Designing a minibinder against Acinetobacter phosphoglycolate phosphatase

The target was phosphoglycolate phosphatase from Acinetobacter, an enzyme that removes phosphate from 2-phosphoglycolate, and the binder was a 93-residue miniprotein.

Target sequence: MRKPAPDDSTVILSTFGGFTEVAKLFGKDIPAQLLQELNEDLRDDLRAITLYEDTTSTLERLRQSGFKLALCSNLAKPYGEAVFSRLPKLEAYAWSYEVGSIKPEPQIYQCLIDQLNCEAEEVLFIGDTPIADVSGPIAFGMSARLIDRKNGQKFSDILCDLL

Starting binder: MKFLIFDDDDDSLFYWRPFDNENQKRIVTIVLKKFGFTPEEFREFFGEDGDDDDDDDDDDDDWYDYIGPAALRFILLMYLVAFGDGDQDDDDE

Predicted structure:
């Protein structure tokens, strides 16, 4: 047994699957009782996922204005599936567990650029994390904007020029 | 500008359960103790740059500057599954 390292978290998020599949990658089989407990905890998490009030209406207004929308996701597969089911259909998706890459690695951004059939310079990346959602996308050649939900910002505050 | 990409694993599209959830805090505590992480080492592993000392503001103690809370919870549980060994986990103290 060894202490976990940063690369292990990357592997975990880049693996197609949930608890069982990731555990097998590390050579482990999860006992049935523990797996049941993990899945119950997971189910509680998935049920608690809540959209911000302005999310769906903002996405719809942007699409009606002619924008193509995409999702970039550093989530394990069960969370990615839950997110997918709660959003309107978008034009492109990069799920870390499908691409095999996480933000801010260029591969996950390139996957989206290929799906959208565009140039990085045509893209605005939006998130709430200054380093991953601004520095990473900008280094790849995209524009970026930050939303600060902790201070009560809404999408209309940062996207008014597009809405 | 004709294309927008949204991040789903932080507080932009979704309100993720706060890290002050008692169950999540317990999982973090177990992992920190079991593997001998200091809070600073933990933040370095899961911060956006690996170095987390952005300023002296209290807002900078966010453990998951680029790994959102749902991803972090899953990673920590997988650490316990993949690297946890009940026979040897407390000998560091």
């Amino acid at each position: 047994m060894r202490k976990p390292a940063p690369d292990d978290s990357t592997v975990i998020l880049s693996t197609f699957g949930g608890f069982t599949e990731v555990a097998k990658l590390f050579g482990k089989d999860i006992p049935a009782q523990l797996l049941q407990e993990l899945n119950e905890d997971l189910r509680d998490d998935l049920r608690a996922i809540t959209l911000y009030e302005d999310t769906t209406s903002t996405l719809e207004r942007l699409r009606q204005s002619g924008f193509k929308l995409a999702l970039c996701s550093n989530l394990a597969k069960p969370y990615g599936e839950a997110v997918f089911s709660r959003l309107p259909k978008l034009e492109a998706y990069a799920w870390s567990y499908e691409v095999g890459s996480i933000k801010p690695e260029p591969q996950i951004y390139q996957c989206l650029i290929d799906q959208l059939n565009c140039e990085a310079e045509e893209v605005l990346f939006i998130g709430d994390t200054p380093i991953a959602d601004v520095s990473g996308p900008i280094a790849f050649g995209m524009s970026a904007r930050l939303i600060d939900r902790k201070n009560g910002q809404k999408f209309s505050d940062i996207l008014c020029d597009l809405l | 500008m004709k294309f927008l990409i949204f991040d789903d694993d932080d507080d932009s599209l979704f309100y993720w359960r706060p890290f002050d959830n008692e169950n999540q805090k317990r999982i973090v505590t177990i992992v920190l103790k079991k593997f001998g992480f200091t809070p600073e080492e933990f933040r370095e592993f899961f911060g956006e740059d690996g170095d987390d000392d952005d300023d002296d503001d209290d807002d900078d103690d966010d453990w998951y500057d680029y790994i959102g809370p749902a991803a972090l919870r899953f990673i920590l549980l997988m650490y316990l599954v993949a690297f946890g060994d009940g026979d040897q986990d407390d000998d560091d103290e």

The site spanned strands, loops and helices. The binder's first strand paired with target strands around Ala70 and Ile126, the following loop ran past target Asp128 and Tyr52, and its third helix lay against target Ile12, Phe19 and Phe26. All structures and binding outcomes here were predicted by computer, not measured. Each step made substitutions in the template, the best binder up to that point.

Step 1. Placed in the template, p.Phe3Ala seemed inconsequential for predicted binding. In the binder's first strand, alanine gave up the ring's contacts with target Cys118, Glu122 and Val123 but kept the backbone hydrogen bonds to Glu122 and Leu124. Strand pairing may have mattered more here than side-chain bulk. The template stayed unchanged.

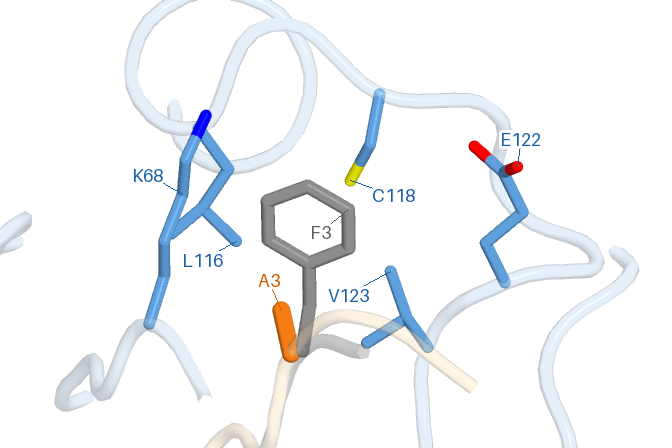
Close-up of p.Phe3Ala, with the old side chain gray, the new one orange, and target residues, including Lys68, Cys118 and Val123, blue. The close-ups each come from a single predicted structure, whose polar contacts are dashed; the discussion ignores those that don't recur across predictions.

Step 2. Against the target, p.Ser12Tyr made for a worse predicted binder and was dropped. The small loop serine had rested against target Gly127, whereas tyrosine also reached Ile126, Asp128, Ile147, Arg149 and Phe155. However, binder Asp10 and Asp11 lost their hydrogen bonds to target Asp128, suggesting that the ring made its contacts by displacing the loop.

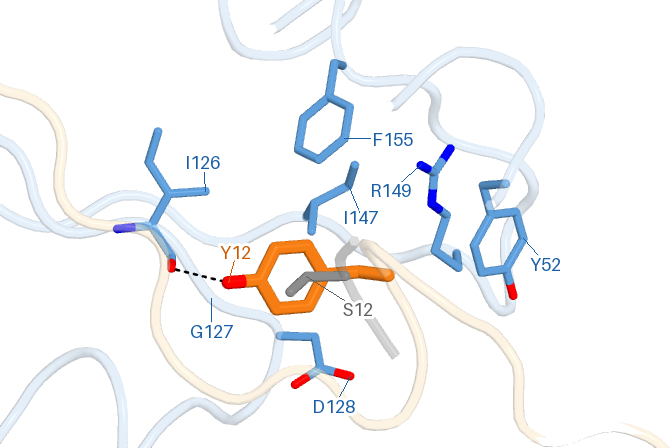
Close-up of p.Ser12Tyr with target Ile126, Gly127, Asp128 and Arg149.

Step 3. After p.Leu4Pro, the binder was expected to bind far more loosely, and the template was retained. This strand position lost its backbone hydrogen bonds to target Lys68 and Ala70, along with hydrophobic contacts to Leu124, Ile126 and Leu162. Proline lacks an amide hydrogen and restricts the backbone, so it probably disrupted the strand pairing.

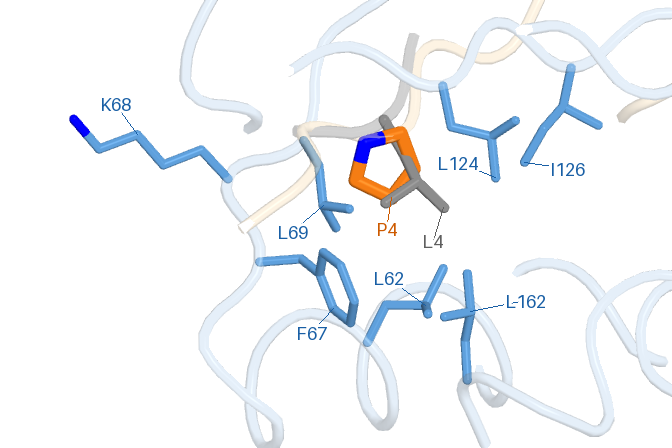
Close-up of p.Leu4Pro with target Leu62, Phe67, Lys68 and Leu124.

Step 4. The substitution p.Tyr15Pro appeared detrimental to modelled binding and was discarded. Proline still touched target Tyr52 and added Leu51, but the backbone hydrogen bond from this loop position to target Thr50 disappeared. Losing that anchor was a plausible cause.

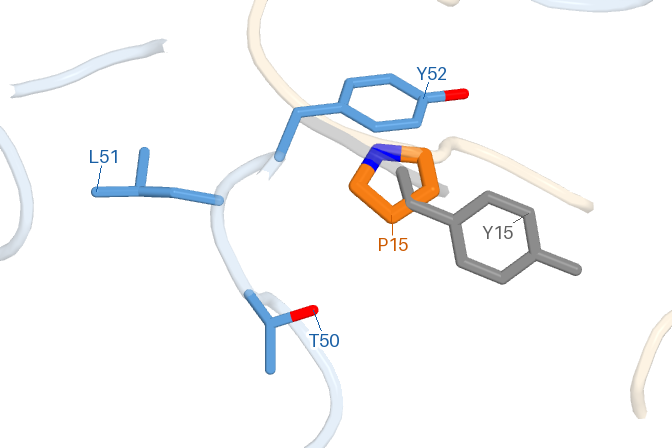
Close-up of p.Tyr15Pro with target Thr50, Leu51 and Tyr52.

Step 5. It seemed that p.Phe45His, in the binder's second helix, made no real difference to predicted binding. Histidine met the same target residues as phenylalanine, namely Pro4, Ala5 and Pro6, so a more polar ring apparently served as well. The template stood.

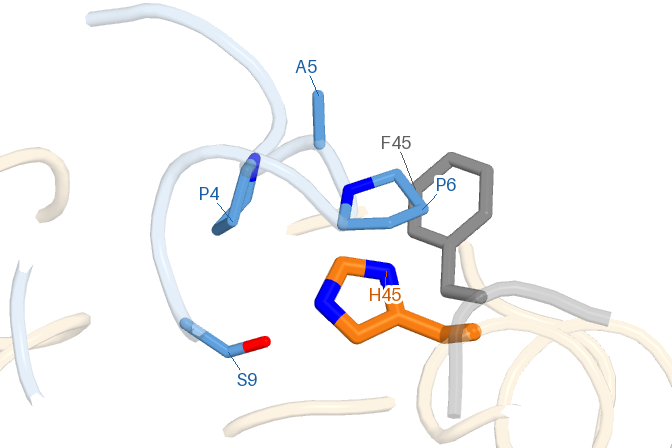
Close-up of p.Phe45His with target Pro4, Ala5 and Pro6.

Step 6. Together, p.Ala82Ile/p.Glu93Asn made for a better predicted binder, which became the template. Isoleucine in the third helix touched target Phe26, as alanine had, while the binder's last residue had no lasting target contact in either form. More hydrophobic surface or less negative charge might have helped, but the contacts singled out neither substitution.

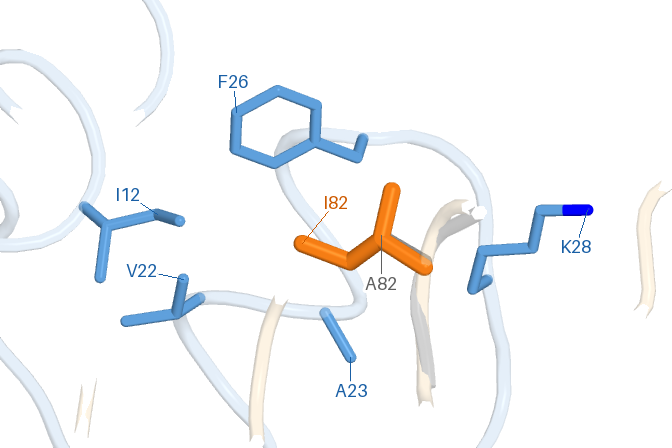
Close-up of p.Ala82Ile with target Val22, Ala23 and Phe26.

Step 7. After p.Phe6Trp/p.Trp16Met, computed binding was weaker, and neither substitution was kept. In the strand, Trp6 preserved the backbone pairing and the contacts with target Leu59, Leu62, Ile126 and Phe155, and added Leu159. In the loop, Met16 lost target Val83 and met Asp45. Crowding at the first position or poorer filling at the second could have been responsible.

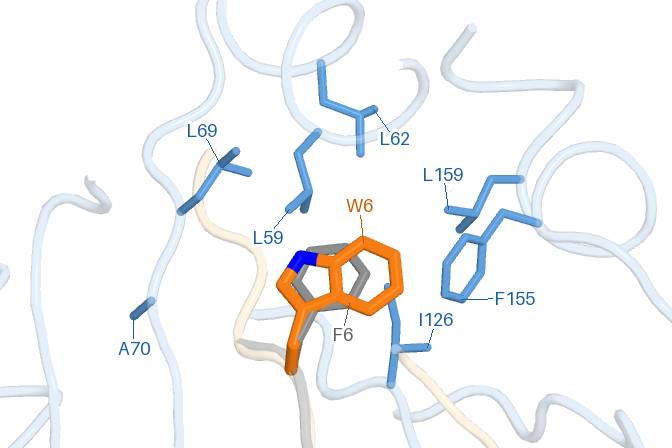
Close-up of p.Phe6Trp with target Leu59, Leu62, Phe155 and Leu159.

Step 8. The pair p.Tyr15Asp/p.Ile82Ala appeared inconsequential for predicted binding, so the template kept Tyr15 and Ile82. Unlike proline, aspartate preserved the backbone hydrogen bond to target Thr50, and Ala82 still touched target Phe26. Neither larger side chain seemed essential, although opposing effects could have cancelled.

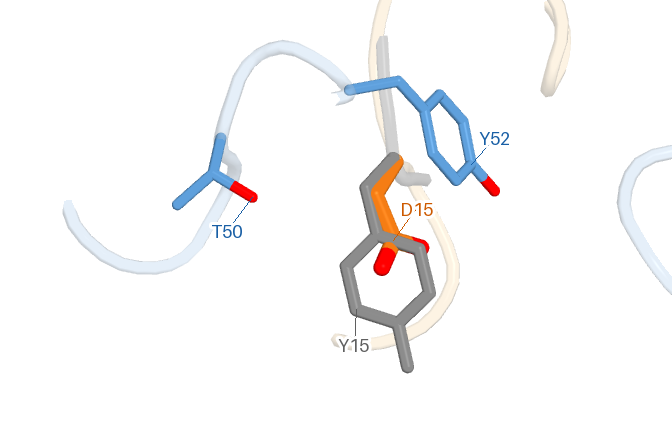
Close-up of p.Tyr15Asp with target Thr50 and Tyr52.

Step 9. In the template, p.Pro18Gly seemed favorable to predicted binding, and it was carried forward. Neither residue held a persistent contact with the target, so the contacts did not explain the gain. Glycine's flexibility may have let the neighboring loop settle more comfortably.

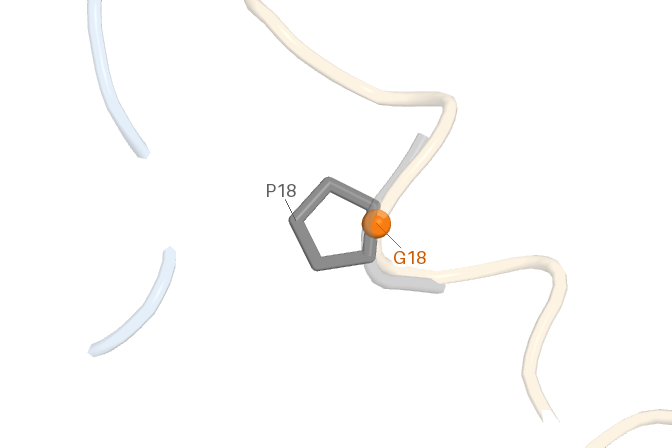
Close-up of p.Pro18Gly, with no target residue near enough to be drawn.

Step 10. Against the target, p.Phe14Val/p.Tyr15Asp made for an essentially unchanged binder in the prediction and was not adopted. Phe14 had touched target Ile49, Leu51, Val83, Arg86 and Leu87, of which valine kept only Val83. Asp15 again held the backbone bond to target Thr50. The ring's broad contact was apparently dispensable in this combination.

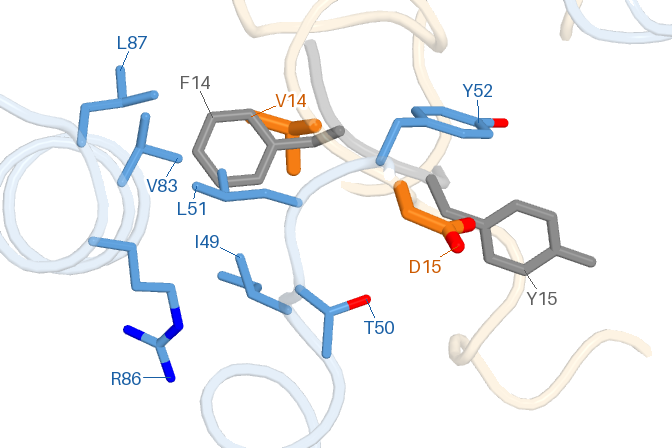
Close-up of p.Phe14Val/p.Tyr15Asp with target Ile49, Thr50, Tyr52 and Val83.

Step 11. After p.Asp11Glu, the binder was predicted to bind more loosely, and aspartate stayed. Glutamate kept the backbone hydrogen bond to target Asp128 but lost contact with Tyr52, while binder Asp10 lost its own bond to target Asp128. Since the charge was conserved, the longer side chain probably fitted this loop less well.

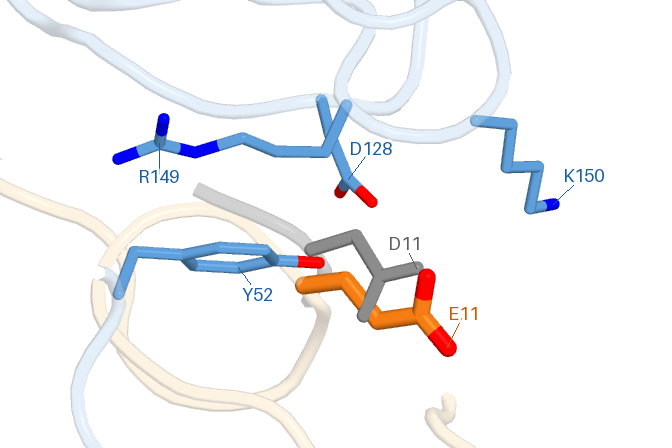
Close-up of p.Asp11Glu with target Tyr52, Asp128 and Arg149.

Step 12. The substitution p.Asp11Gly appeared detrimental to computed binding and was set aside. Glycine only grazed target Tyr52 and Asp128, without the backbone hydrogen bond to the latter. As both lengthening and removing the side chain cost predicted binding, aspartate's particular shape may have helped organize the loop.

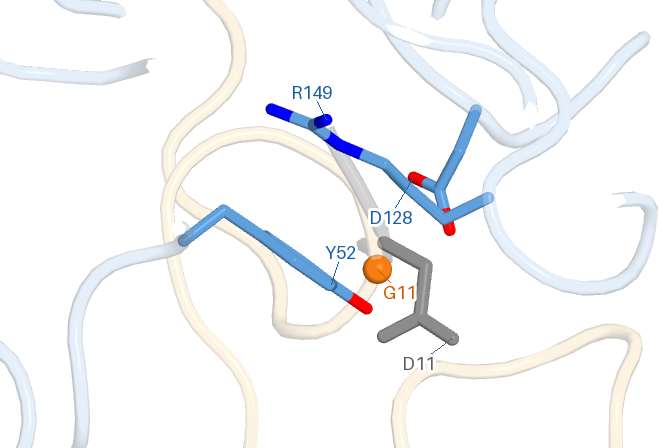
Close-up of p.Asp11Gly with target Tyr52, Asp128 and Arg149.

Step 13. It seemed that p.Trp16Phe was unfavorable to predicted binding, so the template kept tryptophan. That residue had spanned target Ile49, Tyr79 and Val83, whereas phenylalanine reached only Ile49. The larger ring system probably covered this hydrophobic patch better, which also fitted the result with methionine in step 7.

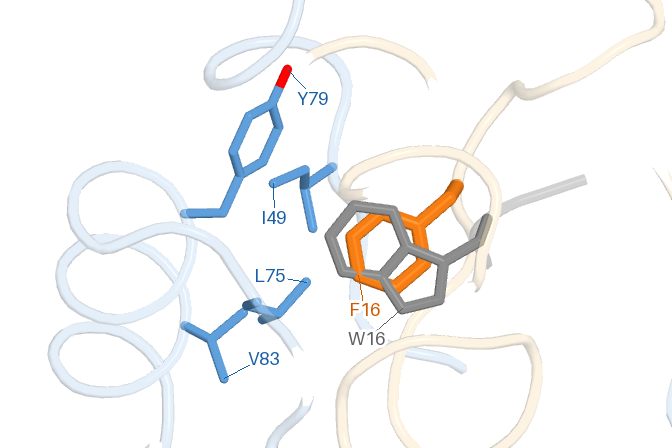
Close-up of p.Trp16Phe with target Ile49, Tyr79 and Val83.

Step 14. On its own, p.Tyr15Asp made for a binder of about the same predicted strength, and the template stood. The backbone bond to target Thr50 and the contact with Tyr52 both survived, supporting the idea that this position worked through its backbone. It also suggested that reverting Ile82 in step 8 had cost little, leaving the source of the gain in step 6 uncertain.

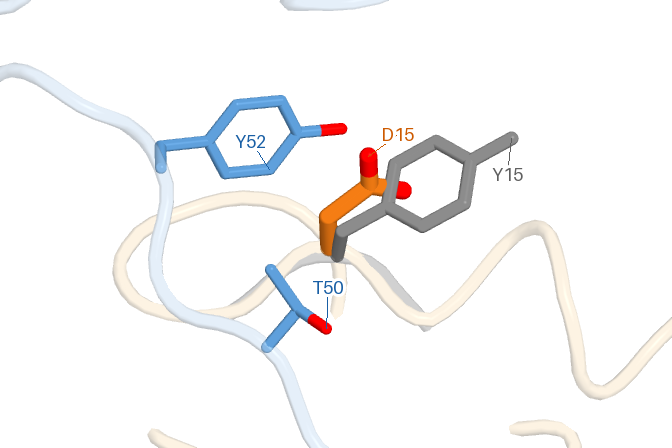
Close-up of p.Tyr15Asp with target Thr50 and Tyr52.

Step 15. After p.Asp7Arg, the binder was expected to bind much as before, and aspartate was retained. At the end of the strand, Asp7 had formed a salt bridge with target Lys103 while lying near the like-charged Asp133. Arginine reversed this, pairing with Asp133 near Lys103, and added a hydrogen bond to target Thr129. Each charge thus met both attraction and repulsion, which may explain the tie.

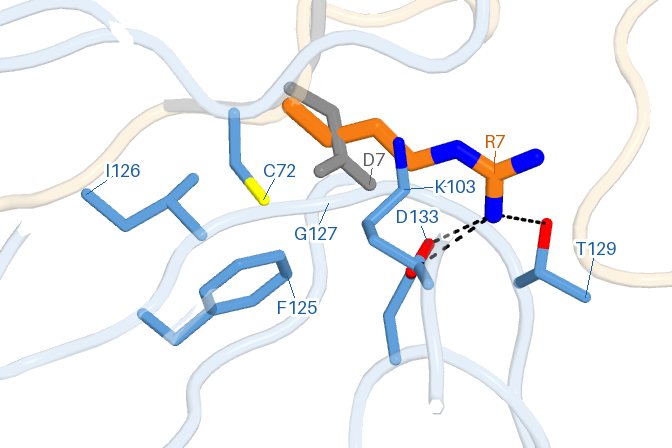
Close-up of p.Asp7Arg with target Lys103, Thr129 and Asp133.

Step 16. The pair p.Phe6Trp/p.Asp62Asn appeared detrimental to modelled binding and was not kept. Trp6 again added target Leu159, while binder Asp62, in a loop, had only brushed target Ile131 and asparagine made no stable contact. Tryptophan, shared with step 7, was the likelier cause, perhaps through crowding, but it was never tested alone.

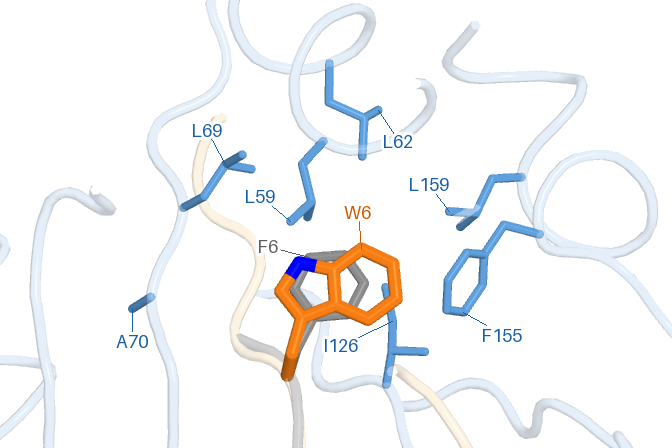
Close-up of p.Phe6Trp with target Leu59, Ile126, Phe155 and Leu159.

The best design was the template from step 9, carrying p.Pro18Gly/p.Ala82Ile/p.Glu93Asn. It was predicted to bind better than the starting binder, and its interface was modelled with confidence.

Final binder: MKFLIFDDDDDSLFYWRGFDNENQKRIVTIVLKKFGFTPEEFREFFGEDGDDDDDDDDDDDDWYDYIGPAALRFILLMYLVIFGDGDQDDDDN

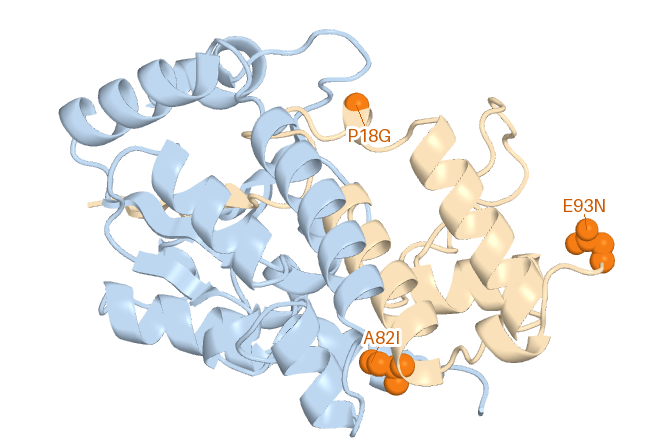
The whole final complex, with the target pale blue, the binder pale orange, and side chains differing from the start shown as orange spheres.

The predictions favored a binder whose residues 2 to 7 paired as a strand with the target, with hydrophobic Leu4, Ile5 and Phe6 at its center. In the following loop they favored a small residue at position 12, aspartate at 11, a backbone able to hydrogen-bond at 15, tryptophan at 16, and glycine over proline at 18. Binder Phe74, Leu77, Met78 and Phe83 covered the target's hydrophobic helical surface, though they were never varied. Binder positions 3, 7, 14, 45 and 82 tolerated the alternatives tried. The changes to avoid, by these predictions, were proline at 4 above all, proline at 15, a bulky ring at 12, a longer or absent side chain at 11, a smaller ring at 16 and, less certainly, tryptophan at 6.